# Designing a nanobody against UPF0102 protein TBC1_11206

The surface covered by the binder took in a helix, several strands and the C-terminal loop of TBC1_11206, a UPF0102 protein from Bacteroidota. It mixed hydrophobic and charged side chains with exposed backbone. Nothing was tested at the bench: all structures and binding effects came from a model.

Target sequence: MAEHNDLGRAGEEIAAKHLRDHGYTIRDTNWRFGKDEIDIIAETDNCLVVVEVKTRTSNYFGEPEVFVNSAKQRFLVRATQAYIEKNNIEKEARFDIISVILNNTTKRVHHIEDAFYPVL

Starting nanobody (VHH): EVQLVESGGGLVQTGGSLRLSCTASGSISSFRYMGWYRQVPGTQYELVAGINRDDFPLYEDSVKGRFTISRDNAKNTLYLQMNSLKPEDTGMYYCAGRIGFRRRASWGQGTQVTVSS

The two are predicted to dock like this:
Amino acid sequence: MAEHNDLGRAGEEIAAKHLRDHGYTIRDTNWRFGKDEIDIIAETDNCLVVVEVKTRTSNYFGEPEVFVNSAKQRFLVRATQAYIEKNNIEKEARFDIISVILNNTTKRVHHIEDAFYPVL
Amino acid sequence: EVQLVESGGGLVQTGGSLRLSCTASGSISSFRYMGWYRQVPGTQYELVAGINRDDFPLYEDSVKGRFTISRDNAKNTLYLQMNSLKPEDTGMYYCAGRIGFRRRASWGQGTQVTVSS
Repeated sequence: MAEHNDLGRAGEEIAAKHLRDHGYTIRDTNWRFGKDEIDIIAETDNCLVVVEVKTRTSNYFGEPEVFVNSAKQRFLVRATQAYIEKNNIEKEARFDIISVILNNTTKRVHHIEDAFYPVL
Repeated sequence: EVQLVESGGGLVQTGGSLRLSCTASGSISSFRYMGWYRQVPGTQYELVAGINRDDFPLYEDSVKGRFTISRDNAKNTLYLQMNSLKPEDTGMYYCAGRIGFRRRASWGQGTQVTVSS
């Protein structure tokens, strides 16, 4: 497997800790659907929260640029619907991005709630 | 039941600018997310830009730096400022809003943008 998995795994662990520290309950991580996966599935009392984690090593200043392309959006819609059905979820769903900058000197977390609207 | 109506499309030369508007029949503050989508007939819809309740923007890579999404809650209007237009930006542009994943999205009827070389 590529070394890329090690950085991504670290970022996902940091994102999961951030969520727990802020009152979220983690339901699943790396939940597979077809050929792709949802990074983190969390929840609040009112909402199922589907989280995409973006991990980078650059500490360039400026706001993190965040994008979820159409193919990923289509996947997230289908996967979230499947998760809701399989687990009998009655809550609304929300799609968040957690951006993690991680290097030898920096660990920065930027949590963007309701970051995108998946389209089929 | 909130209705969305797009305007501001038209024919423009490469390098030109257009500003799209999307006016809602009700309060746009009820939408958790709004966005602009585009389609060339025979292709899939493509996200152009989106904006959440905190006004955090998200852009498709090909429009980043050229397009700016914004909204004015007092006017119940979502905007897309499109600069440095290219022929590949040609398409039908749709405004959409959503109050929840499990609820139907609200879509406008679209406004045509045509960029000539």

Numbering runs sequentially along each chain, without an antibody scheme. All mutations were in the binder, and each mutant was compared with its parent, the best design up to that point.

## Contacts across the three CDRs

Under the mutations R to F at position 32, N to D at 52 and Y to V at 59, interaction with the target was predicted to be strongly disfavoured. In the parent, R32 formed a salt bridge with target D114, N52 hydrogen-bonded to the target's E113 backbone, and Y59 grazed target V66 and F67. The mutant had no reliable pose. Removing a positive charge and adding a negative one near acidic residues may have hurt.

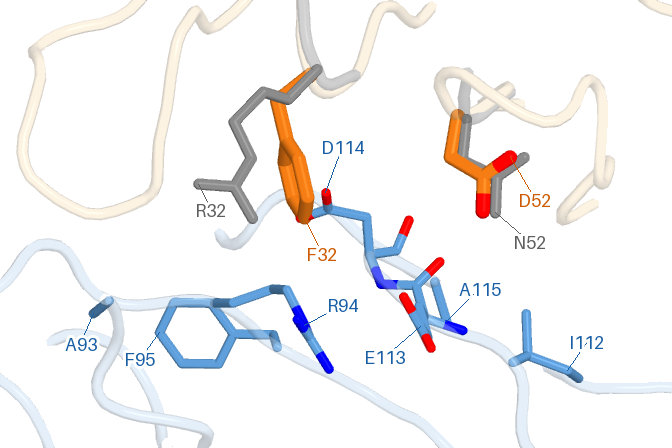
R to F at 32 and N to D at 52, overlaid on the parent's pose near target R94, E113 and D114, with old side chains gray, new ones orange and target residues blue. The close-ups each come from a single predicted structure, whose polar contacts are dashed; some don't hold up in repeat predictions, and the text doesn't count them.

After N to Q at position 52, F to E at 56 and R to N at 98, predicted affinity was lower. The longer Q52 bonded to the backbone of target A115 instead of E113, while N98 still lay against target Y117. E56 lost the phenylalanine's contact with target I112, plausibly because a carboxylate suits a hydrophobic neighbour poorly.

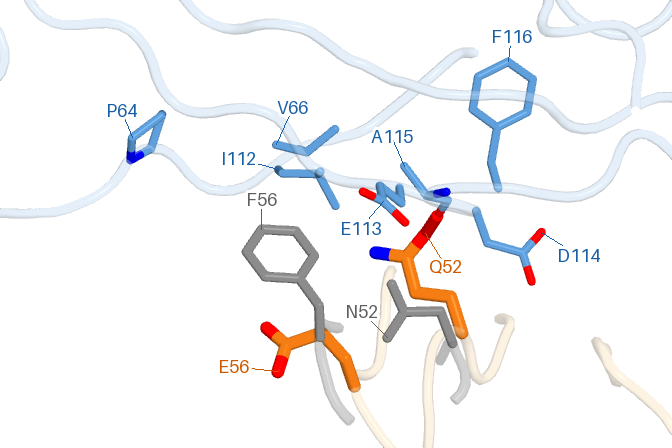
N to Q at 52 and F to E at 56, near target I112, E113 and A115.

For R to E at position 32, F to P at 56 and R to I at 98, the predicted call was much reduced binding. The model could not place this mutant confidently. Reversing the charge opposite target D114 and removing the ring beside target I112 were both plausible costs, inseparable from the change facing target Y117.

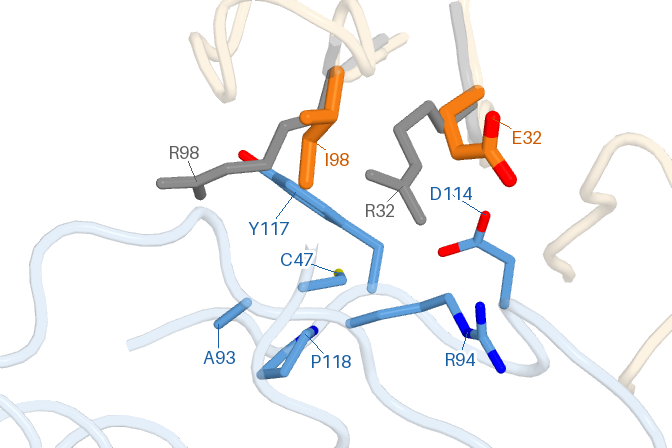
R to I at 98 and R to E at 32, overlaid on the parent's pose near target R94, D114 and Y117.

Following Y to D at position 59, F to L at 101 and R to K at 102, the binder was expected to bind far less tightly. The parent's F101 sat among target V77, T80, I84, A93 and F95, and its R102 bonded to target I89 and E92. Both CDR3 mutations were conservative, but with D59 also present and no dependable pose, neither could be blamed individually.

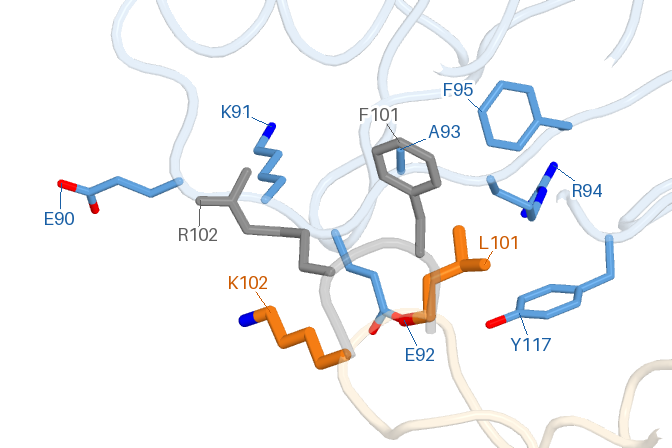
F to L at 101 and R to K at 102, near target E92, A93 and F95.

Checked computationally, Y to R at position 33, F to A at 56 and F to R at 101 looked like a major downgrade, and no convincing complex emerged. Three rings had gone, including Y33, which had rested on target F116 and Y117. Burying arginine in the hydrophobic site of binder F101 would probably also be costly.

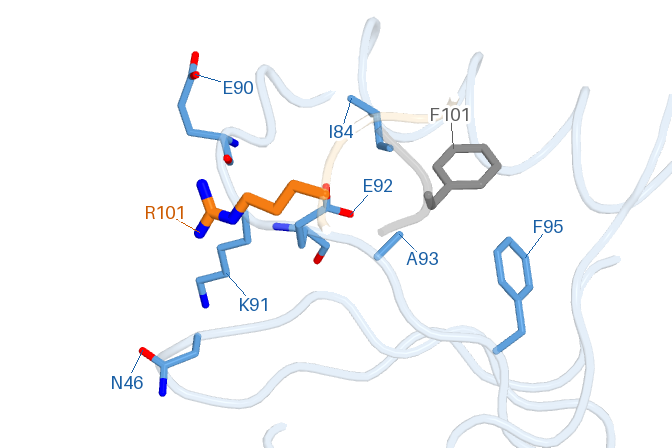
F to R at 101, overlaid on the parent's pose near target I84, A93 and F95.

With R to N at position 32, F to V at 56 and R to V at 102, the modelled interaction was heavily disfavoured. The pose was uncertain, so chemistry offered only suggestions. Asparagine cannot form a salt bridge with target D114, valine has less reach towards target I112, and a valine side chain cannot hydrogen-bond to target I89.

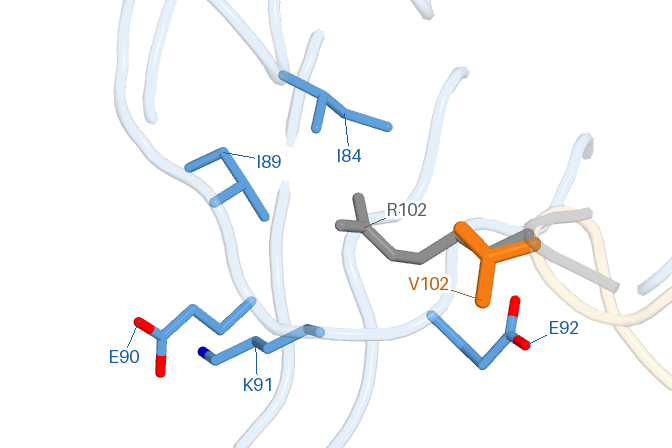
R to V at 102, near target I84, I89 and E92.

After R to K at position 32, F to K at 101 and R to Y at 102, computed affinity was much lower, with no trustworthy pose. K32 preserved the charge facing target D114, but K101 put a charge where a ring had met hydrophobic side chains. That was a likely liability, though it was not isolated.

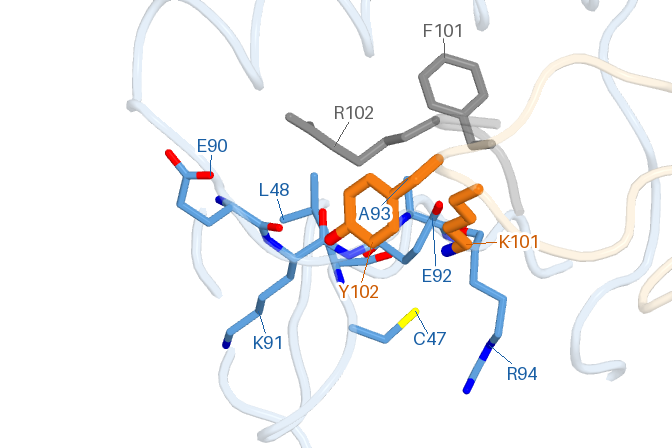
F to K at 101 and R to Y at 102, overlaid on the parent's pose near target E92, A93 and R94.

## The target's C-terminal loop

R to T at position 98 alone was predicted to enhance binding, and this mutant became the parent. Threonine touched target Y117 as arginine had, suggesting that this contact needed no long, charged side chain. Binder R102 lost contacts with target E92, so the contacts did not explain the gain.

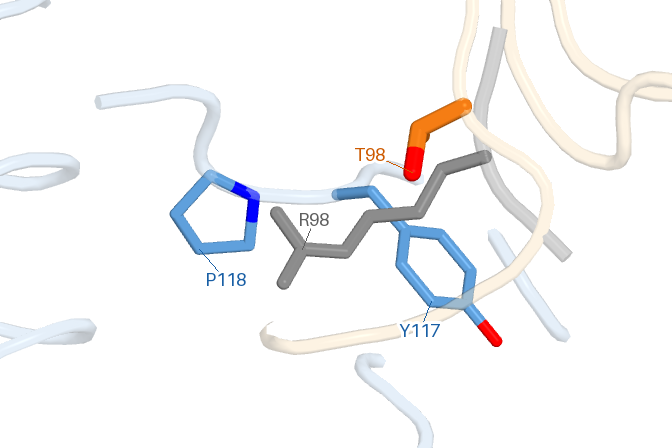
R to T at 98, near target Y117 and P118.

Following Y to F at position 33, the binder was expected to bind more tightly, and F33 was carried forward alongside T98. Both rings lay against target A115, F116 and Y117, so the hydroxyl was apparently dispensable and perhaps unfavourable to bury. Nearby, binder R32 shifted from target Y117 towards D114, and binder Y37 traded contact with target V119 for a hydrogen bond to the Y117 backbone.

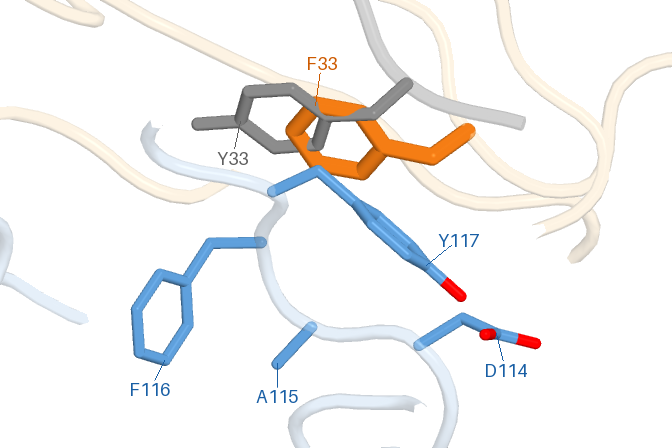
Y to F at 33, near target A115, F116 and Y117.

## The target strands and the flanking CDRs

In the model, N to T at position 52, F to Y at 56 and Y to W at 59 amounted to a severe downgrade. T52 lost the hydrogen bond to target E113. Y56 kept target H110 and I112 but released P64, E65 and V66. In this parent, Y59 paired its backbone with target V66 and V68, whereas W59 only brushed target F67. Binder P57 also lost its backbone bond to target V66, suggesting that the whole strand pairing had loosened.

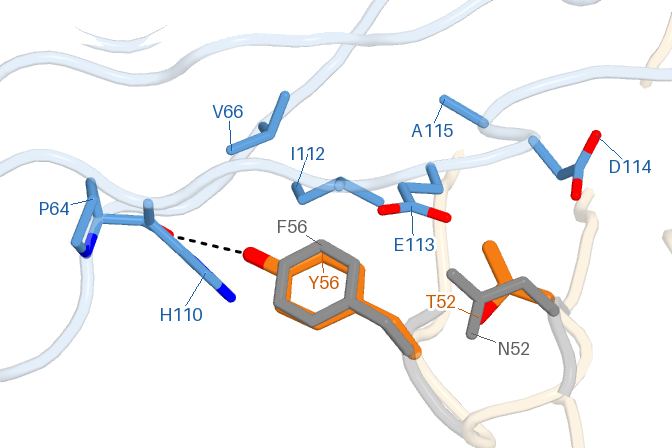
F to Y at 56 and N to T at 52, near target V66, H110, I112 and E113.

Under R to W at position 102, interaction was predicted to be disfavoured. Tryptophan still touched target I84 and E92 and bonded to the K91 backbone, but lacked the hydrogen bonds to I89 and E92 that arginine made in this parent. Binder F101 lost its contact with target Q81 and its backbone bond to A93, so the bulky indole may have unsettled its neighbour.

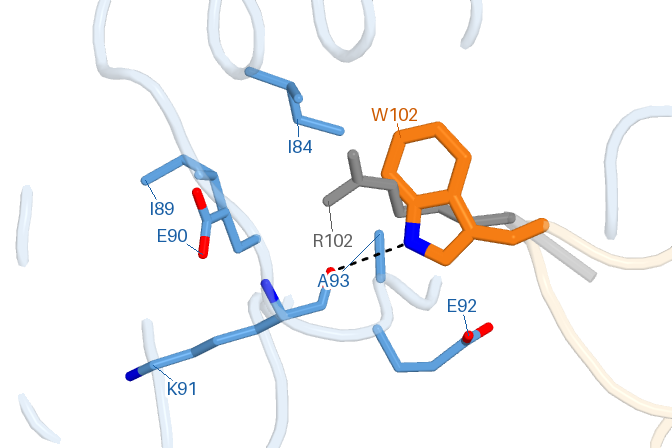
R to W at 102, near target I84, I89, K91 and E92.

After I to V at position 99, predicted affinity was about the same, and the parent was retained. Either side chain made only glancing contact with target E92, which probably explained why one carbon mattered little. Binder Y37 lost contact with target L120 without evident cost.

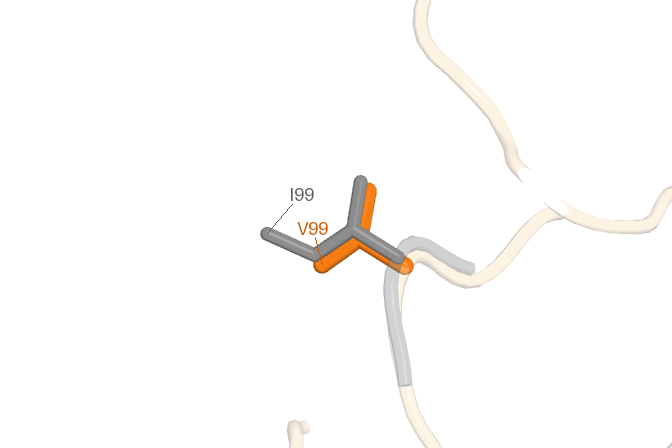
I to V at 99, with no target residue close enough to be drawn.

For F to V at position 33, F to R at 56 and G to N at 97, the model called a steep fall in binding and found no credible pose. Two well-packed rings were removed, one from target F116 and Y117 and one from V66 and I112. The added bulk at 97, where glycine had skimmed target L120, could not be judged separately.

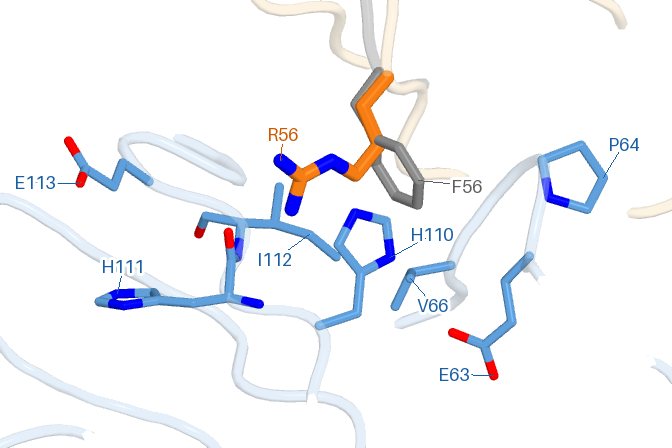
F to R at 56, overlaid on the parent's pose near target P64, V66, H110 and I112.

Following F to M at position 33, the binder was expected to bind less tightly. Methionine reached target F116 and Y117 but missed A115, and binder P57 lost its backbone bond to target V66. Hydrophobicity alone seemed insufficient, and a flat, rigid ring probably fitted better.

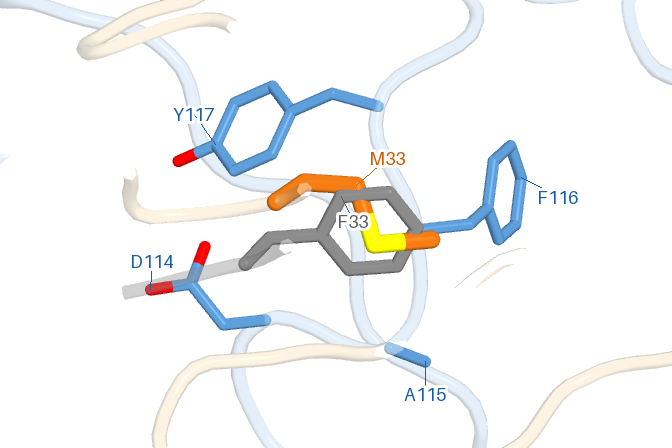
F to M at 33, near target A115, F116 and Y117.

## CDR2 and the exposed target backbone

Checked by computation, N to L at position 52 looked like a large downgrade. Leucine touched target A115, but its side chain could not replace asparagine's hydrogen bond to the E113 backbone. The pose shifted, and binder F33 lost target A115 and F116. Since the two side chains are similar in size, the amide probably helped position the binder.

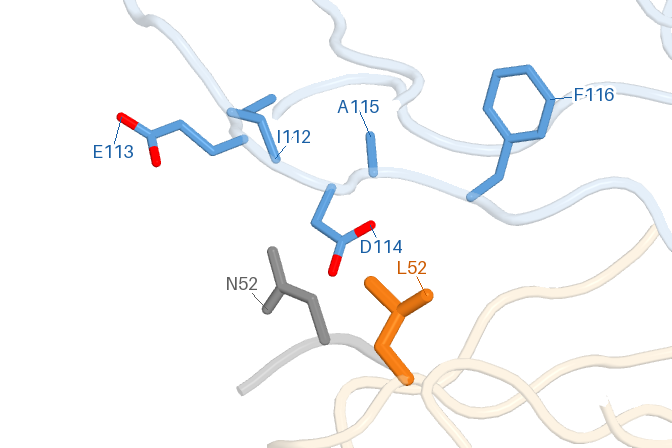
N to L at 52, near target E113, D114 and A115.

With Y to P at position 59, the computed interaction was disfavoured. The backbone bonds to target V66 and V68 disappeared, as did contact with E65, leaving a light touch on F67. Proline has no backbone NH to donate, which likely helped break the pairing.

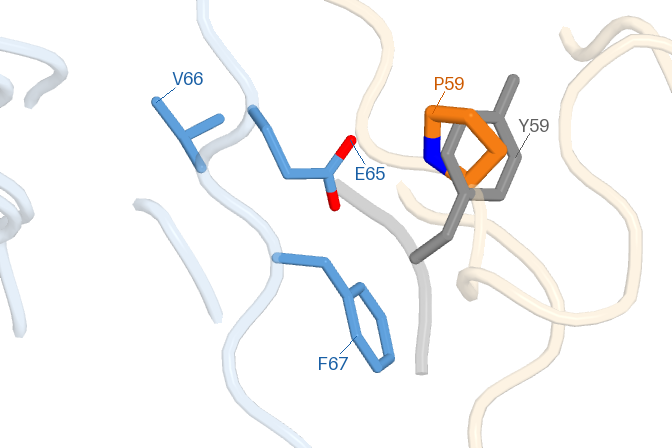
Y to P at 59, near target E65, V66 and F67.

After P to T at position 57, L to I at 58 and T to P at 98, predicted affinity was higher, and all three were kept. T57 retained the backbone bond to target V66 and added hydrogen bonds to the P64 backbone, plausibly because threonine supplies an NH and a hydroxyl that proline lacks. Like leucine, I58 nestled against target V66, V68 and F116. P98 kept target Y117 but lost L120. No mutation could take sole credit.

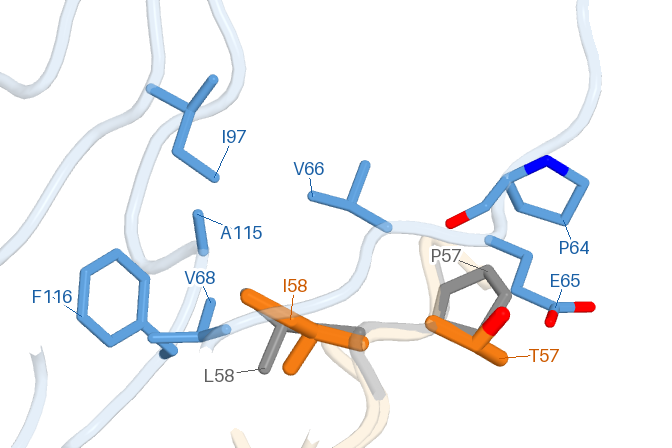
L to I at 58 and P to T at 57, near target P64, V66, V68 and F116.

## What the target asked of a binder

The best design carried Y to F at 33, P to T at 57, L to I at 58 and R to P at 98, by way of threonine. Its interface was confidently modelled, and it was predicted to bind far better than the starting nanobody.

Final sequence: EVQLVESGGGLVQTGGSLRLSCTASGSISSFRFMGWYRQVPGTQYELVAGINRDDFTIYEDSVKGRFTISRDNAKNTLYLQMNSLKPEDTGMYYCAGPIGFRRRASWGQGTQVTVSS

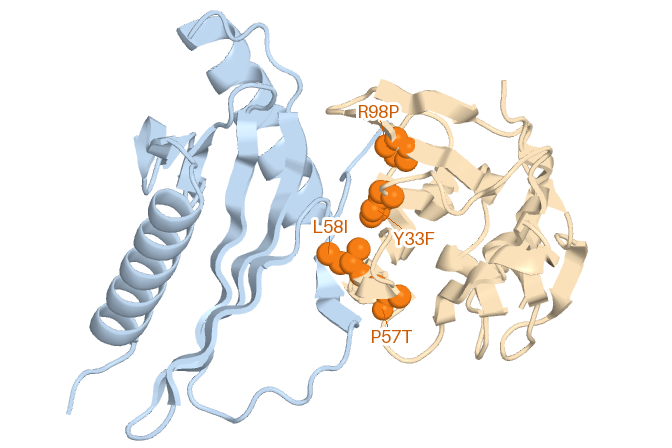
The final complex, with the target pale blue, the binder pale orange and side chains that differ from the start shown as orange spheres.

The predictions favoured phenylalanine at binder position 33 against target A115 to Y117, and asparagine at 52 to bond with the target's E113 backbone. They favoured binder residues 57 to 59 pairing with the target backbone from P64 to V68, with an aliphatic side chain at 58 and tyrosine at 59. Position 98 did well with a compact, uncharged residue beside target Y117, and 99 accepted isoleucine or valine.

The best design also kept F101 in the hydrophobic site around target V77, I84 and F95, F56 against target V66 and I112, and R32 opposite target D114. Every mutant altering these was predicted to bind worse, though each carried other mutations too. The clearest changes to avoid, each modelled alone, were leucine at 52, methionine at 33, proline at 59 and tryptophan at 102.